Pairing a minibinder with a Pseudomonas lipoprotein

The exposed edge of a beta sheet poses a double chemical problem: its backbone offers hydrogen bonds that need precisely aligned partners, while the side chains around it form an uneven surface that a binder must also fit. Our target, a lipoprotein from the Pseudomonas syringae group, presents such an edge to a minibinder of 68 residues.

Target sequence: MEFSGWAIDTANQDAPKEIRLRLSGYKGTPTTFKDPVIVDRPDLVKVFNNEKLLKTGFALKADLSPLESGGYSVVIEIPGTTSSTLCQTKVLLVIE

Starting binder: GIYIGLIIRDKDGDRVVVAAYILGATDEEQEELERRYLKRLAAMRKPPTDEELETAFAEVIAEFLEEQ

Predicted complex (target, then binder):
Amino acid sequence: MEFSGWAIDTANQDAPKEIRLRLSGYKGTPTTFKDPVIVDRPDLVKVFNNEKLLKTGFALKADLSPLESGGYSVVIEIPGTTSSTLCQTKVLLVIE
Amino acid sequence: GIYIGLIIRDKDGDRVVVAAYILGATDEEQEELERRYLKRLAAMRKPPTDEELETAFAEVIAEFLEEQ
Repeated sequence: MEFSGWAIDTANQDAPKEIRLRLSGYKGTPTTFKDPVIVDRPDLVKVFNNEKLLKTGFALKADLSPLESGGYSVVIEIPGTTSSTLCQTKVLLVIE
Repeated sequence: GIYIGLIIRDKDGDRVVVAAYILGATDEEQEELERRYLKRLAAMRKPPTDEELETAFAEVIAEFLEEQ
């Protein structure tokens, strides 16, 4: 599966330095995917009128074949200097 | 806050999820942004590309922030 999109830190008016995808199932340890491909988004630079937002896109191909069947919460993790920020999406990913 | 647009595709490249999230938004702010986004999508002819969907969400957020 491919997870793609963009992320913007409006407090710093900048791209987050790192993005991680976490799949959290009912049992076992959450599975984390790191190191997405960073994608230039000149459209977002234009929309927000901010050159610092060029590298806000991300794309990650995640191999879900090792995961057991079931439902997984999709969580976006933005690591910070003192703590990670977790975006609990409302997306439920069902693996059959 | 942190603003995120997300698209998930299956192995065939078919779009299965489009989502938008604002970390730190109240439930009311989230609902309002979802309404604006859905309204903008409904006004699109057909069918939007992934780039068009992602740009549309960013535009909704930018407009919302200008109103704050």

All structures and mutation effects here are inferred from computer predictions, not measured.

The binder's first strand pairs with the target's backbone between E2 and T10. Its second strand lies near target C87, and its second helix covers the region around target W6 and F48. Each mutant is made from the template, meaning the best design so far, and a mutation is carried forward only if it improves on that template.

Q: On the first strand, binder Y3 rests against target W6 and T10 and pairs its backbone with target I8. What happens with Y to H at position 3?

A: Computed binding goes down, and the mutant cannot be placed reliably on the target. Histidine is smaller and more polar, so it probably covers the tryptophan less well.

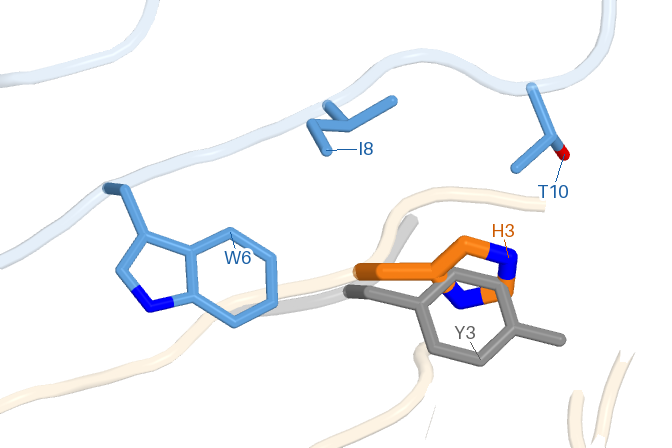
Y to H at position 3, with the old side chain gray, the new one orange, and target W6, I8 and T10 blue. In every panel, a dashed line is a polar contact in that particular model; only those that persist from model to model count as bonds in the text.

Q: Farther along, binder I8 leans on target F3. How does I to T at position 8 fare?

A: It is a poorer predicted binder, with no dependable bound arrangement. Threonine keeps the branching but loses hydrocarbon surface that the phenyl ring likely needs.

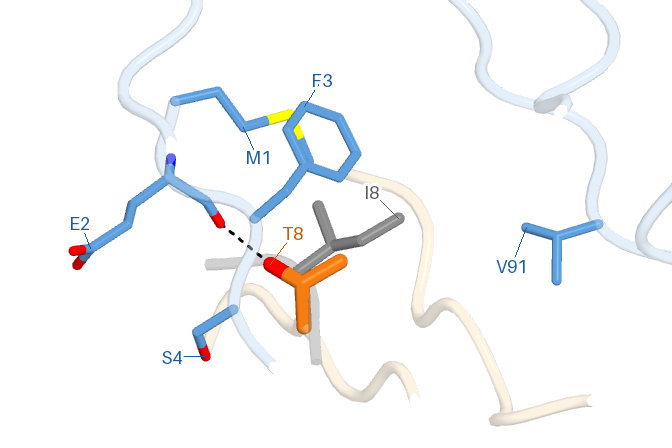
I to T at position 8, near target F3 and V91.

Q: Binder L6 only grazes target S4 and F58. Does L to N at position 6 matter?

A: The mutant underperforms in silico, and its placement is uncertain. Such light contacts do not explain this, though asparagine may be less suited to a strand.

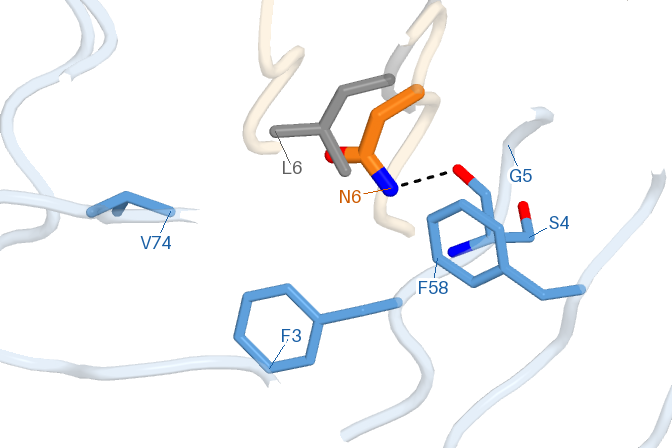
L to N at position 6, near target S4 and F58.

Q: Return to binder Y3, beside target W6 and T10. What about Y to L at position 3?

A: Predicted affinity is higher, and this mutant becomes the template. Leucine keeps the tyrosine's partners and adds nonpolar contact with target I8 and F48. Meanwhile binder I4, F57 and I61 lose contact with target A7, W6 and F48, respectively. A compact hydrophobic side chain seems to fit well enough to outweigh those losses.

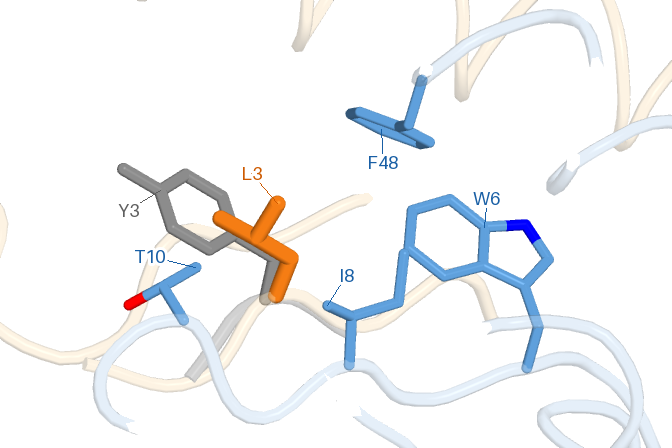
Y to L at position 3, among target W6, I8, T10 and F48.

Q: On the second helix, binder A58 sits against target W6 and F48. What follows from A to D at position 58?

A: Computed binding falls sharply, and no trustworthy complex emerges. Pressing a larger, charged group against aromatic rings probably costs both room and hydration.

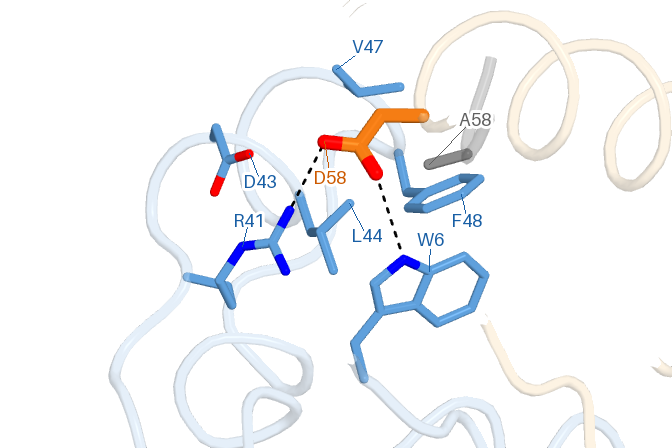
A to D at position 58, near target W6, D43 and F48.

Q: Binder D10, in a loop, brushes target M1. What does D to Y at position 10 do?

A: It is predicted to be neutral, so the template keeps aspartate. Tyrosine reaches target M1 and L93, and binder L6 and I8 gain nonpolar contacts, while binder E54 stops resting on target W6. Added contact need not bring a net gain.

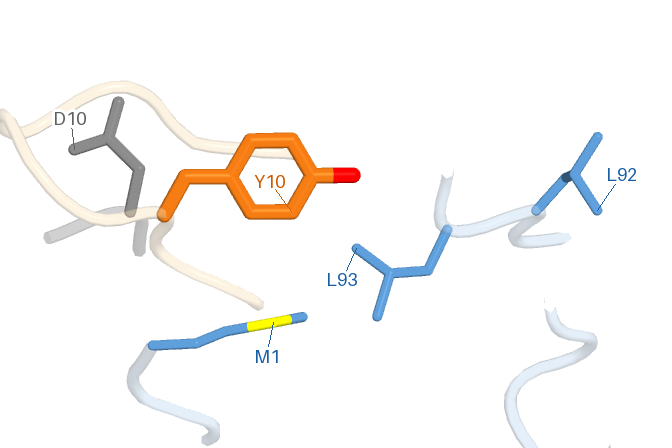
D to Y at position 10, near target M1, L92 and L93.

Q: Binder R9 pairs with target E2 through the backbone. What should we expect from R to I at position 9?

A: This is a far poorer predicted binder, without a reliable docking geometry. Backbone pairing alone cannot explain that. Perhaps arginine's charge complements the glutamate, although the template shows no salt bridge between them.

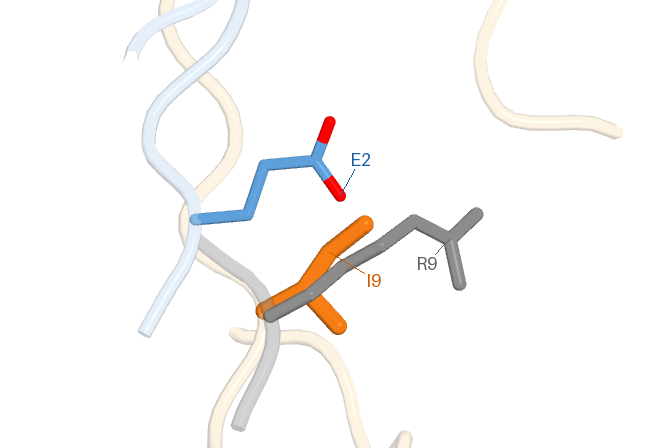
R to I at position 9, beside target E2.

Q: Binder G1 hydrogen-bonds through its backbone to target T10. What comes of G to Q at position 1?

A: Computed binding goes up, and glutamine joins the template. The bonds to target T10 persist, and binder L6 now meets target I76. Glutamine adds no contact itself, so the cause is unclear; it may restrain a flexible terminus.

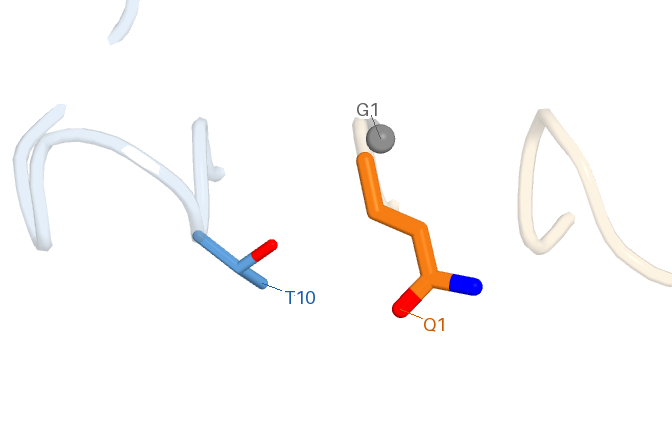
G to Q at position 1, beside target T10.

Q: Binder I7 shares a backbone hydrogen bond with target S4. How does I to V at position 7 compare?

A: Predicted affinity is about the same, and isoleucine stays. Valine preserves the bond, and both residues suit strands, which probably matters more here than a small difference in size.

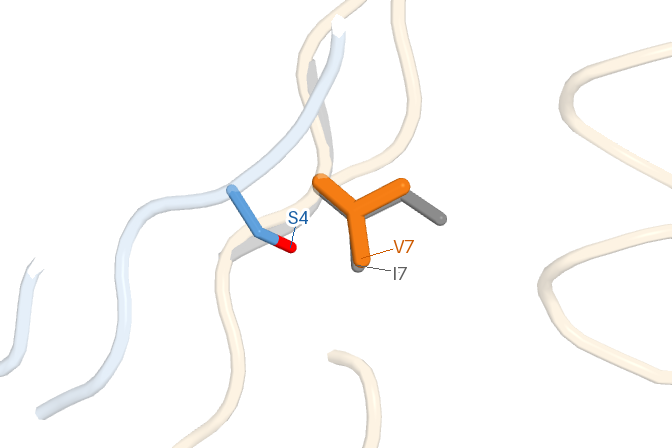
I to V at position 7, beside target S4.

Q: Binder I8 still contacts target F3. What is the effect of I to F at position 8?

A: The mutation is predicted to be deleterious. The ring touches target M1, F3 and V74, binder L6 reaches target F3, and binder E34 forms a salt bridge with target K90. However, binder Y21 loses its hydrogen bond to target T89. Taken with threonine, this suggests that shape matters alongside hydrophobicity.

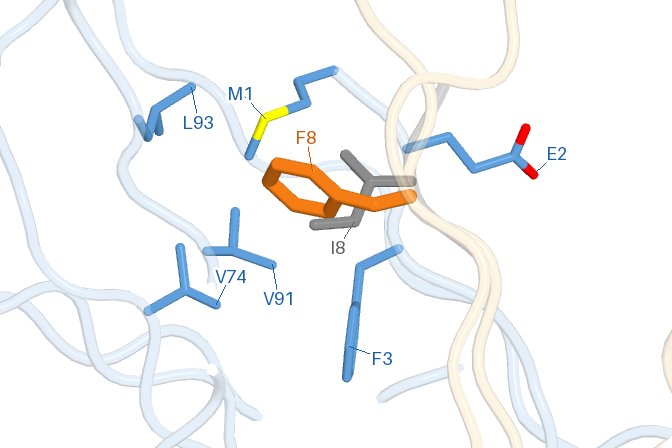
I to F at position 8, near target M1, F3 and V74.

Q: Binder I4 nestles against target I76 and C87. What happens with I to V at position 4?

A: Predicted affinity is much lower. Valine only skims target W6, A7, I76 and C87, and binder Y21 again loses its hydrogen bond, although binder I8 gains target V74. Isoleucine's extra reach appears necessary to fill this space.

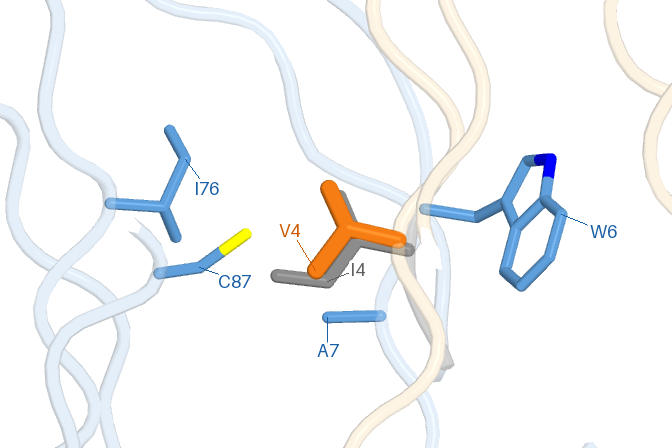
I to V at position 4, near target I76 and C87.

Q: Binder L3 lies among target W6, I8, T10 and F48. How about L to Q at position 3?

A: The mutant underperforms badly in silico, and its position on the target is unresolved. As with histidine, a polar group seems ill suited to this largely hydrophobic patch.

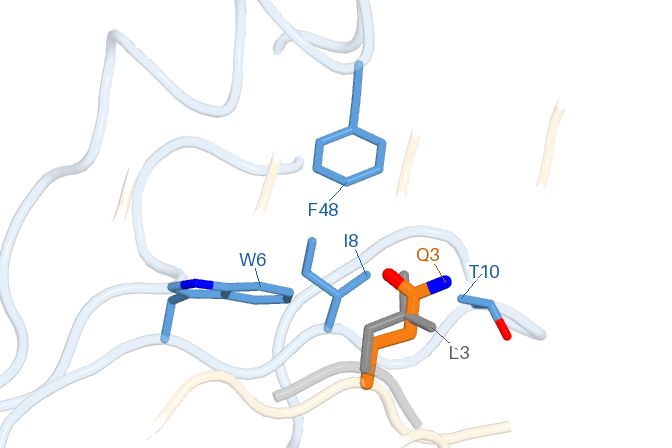
L to Q at position 3, among target W6, I8, T10 and F48.

Q: On the second strand, binder Y21 covers target C87 and T89 and hydrogen-bonds to the latter's backbone. What does Y to T at position 21 do?

A: Computed binding drops. Threonine makes only glancing contact with target Q88. Binder I2 picks up target I78 and C87, while binder L6 leaves target I76. Threonine's hydroxyl is presumably on too short a side chain to replace tyrosine's.

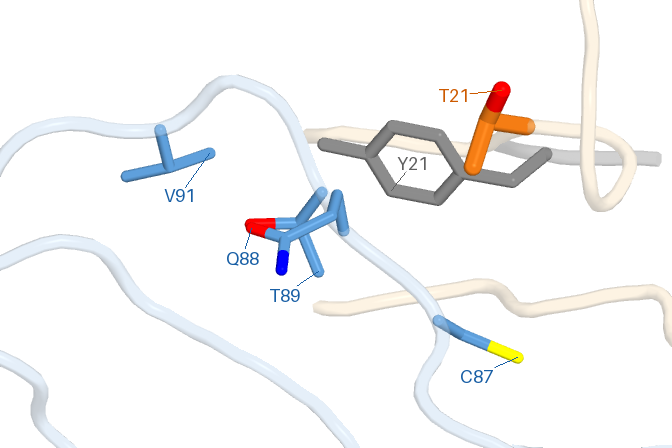
Y to T at position 21, near target C87, Q88 and T89.

Q: On the second helix, binder E54 touches target G5, W6 and R41, with a backbone hydrogen bond to W6 and a salt bridge to R41. What follows from E to Q at position 54?

A: This is a far better predicted binder and becomes the template. The salt bridge goes, but glutamine stays against target W6 and R41, keeps the backbone bond, and adds hydrogen bonds to W6 and the backbone of target S4. Binder A58 shifts from target F48 to V47. An amide can donate hydrogen bonds where a carboxylate cannot, which likely outweighs the lost charge pair.

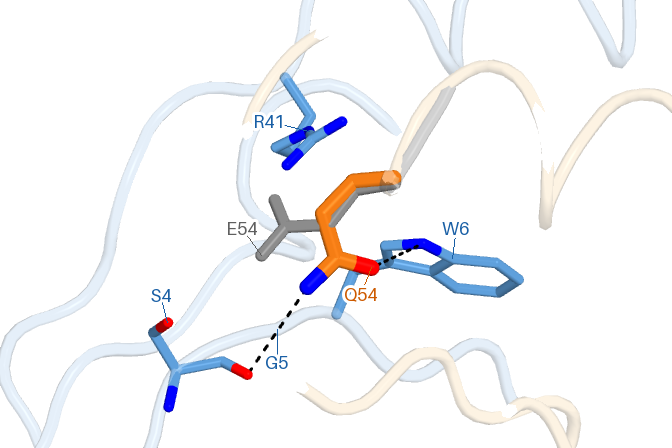
E to Q at position 54, near target S4, W6 and R41.

Q: Binder I4 remains against target I76 and C87. How does I to D at position 4 fare?

A: It is predicted to be strongly deleterious. Aspartate contacts target A7 and I76, and binder A58 regains target F48. But binder L3 loses side-chain contact with target I8, and binder Y21 and Q54 lose their bonds to the target's backbone. Like valine, aspartate probably underfills the space, while also bringing charge into nonpolar surroundings.

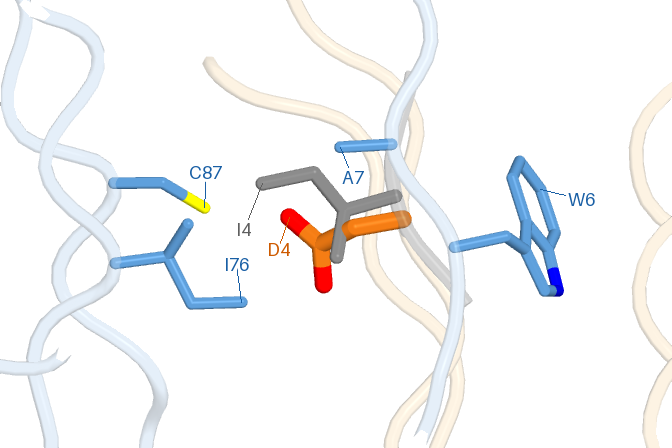
I to D at position 4, near target A7, I76 and C87.

Q: With binder Q1 and Q54 in place, L3 still touches target W6, I8, T10 and F48. What comes of L to Y at position 3?

A: Predicted affinity is lower. Tyrosine keeps all those partners, and binder I2 and A58 gain target I78 and F48, respectively, so the contacts do not explain the decline. Leucine's shape may simply fit more comfortably.

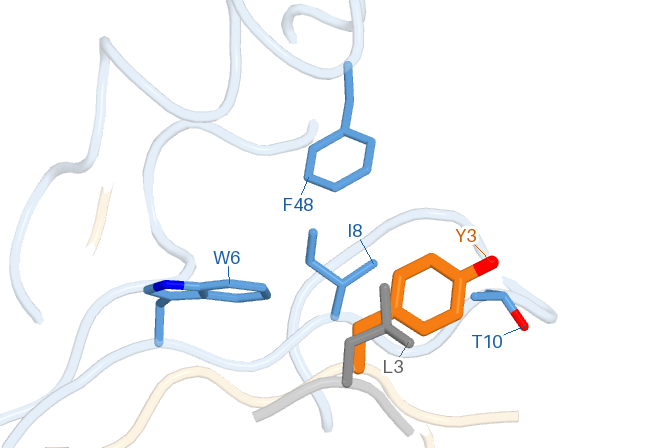
L to Y at position 3, among target W6, I8, T10 and F48.

Q: On the second strand, binder L23 rests on target C87. What happens with L to A at position 23?

A: The mutant underperforms in silico. Alanine holds no lasting contact, and binder L6 and Y21 come away from target I76 and C87, respectively. Binder I2 reaches target C87 and binder D27 forms a salt bridge with target K90, but these apparently cannot replace leucine's bulk.

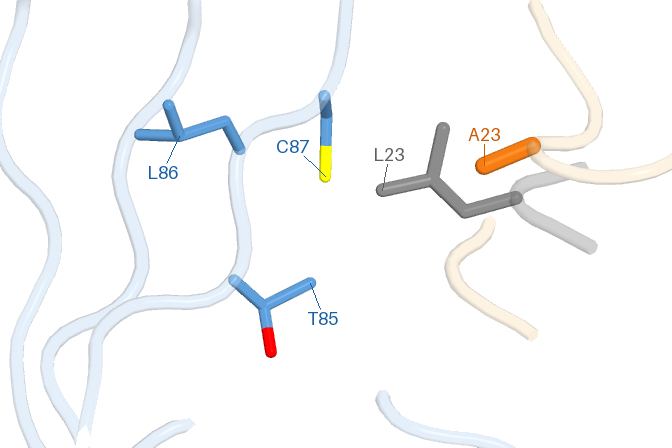
L to A at position 23, near target T85, L86 and C87.

The best design overall carries G to Q at position 1, Y to L at position 3 and E to Q at position 54. It is a far better predicted binder than the start, and its interface is modelled with confidence.

Final binder: QILIGLIIRDKDGDRVVVAAYILGATDEEQEELERRYLKRLAAMRKPPTDEELQTAFAEVIAEFLEEQ

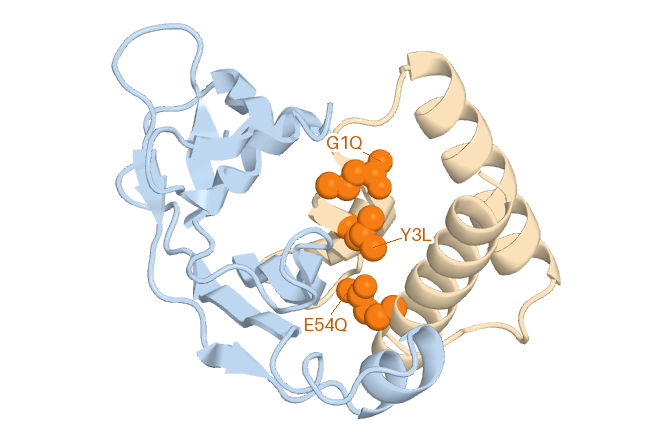
The final complex, with the target pale blue, the binder pale orange, and side chains that differ from the start as orange spheres.

What, then, does this target want? The predictions favor a strand paired along its edge and lined with closely fitted hydrophobic side chains: leucine at binder position 3 beside target W6 and F48, isoleucine at 4 against target I76 and C87, leucine at 6, and isoleucine at 8 on target F3. They prefer glutamine to glycine at position 1 and arginine to isoleucine at 9, for less evident reasons, while positions 7 and 10 tolerate the substitutions tried.

Around that strand, the predictions favor the long side chains of binder Y21 and L23 over target C87, a small alanine at 58, and a glutamine at 54 that hydrogen-bonds to target S4 and W6. They argue against polar or charged groups at binder positions 3, 4, 6, 8 and 58, aromatic rings at 3 and 8, and shorter side chains at 4, 21 and 23.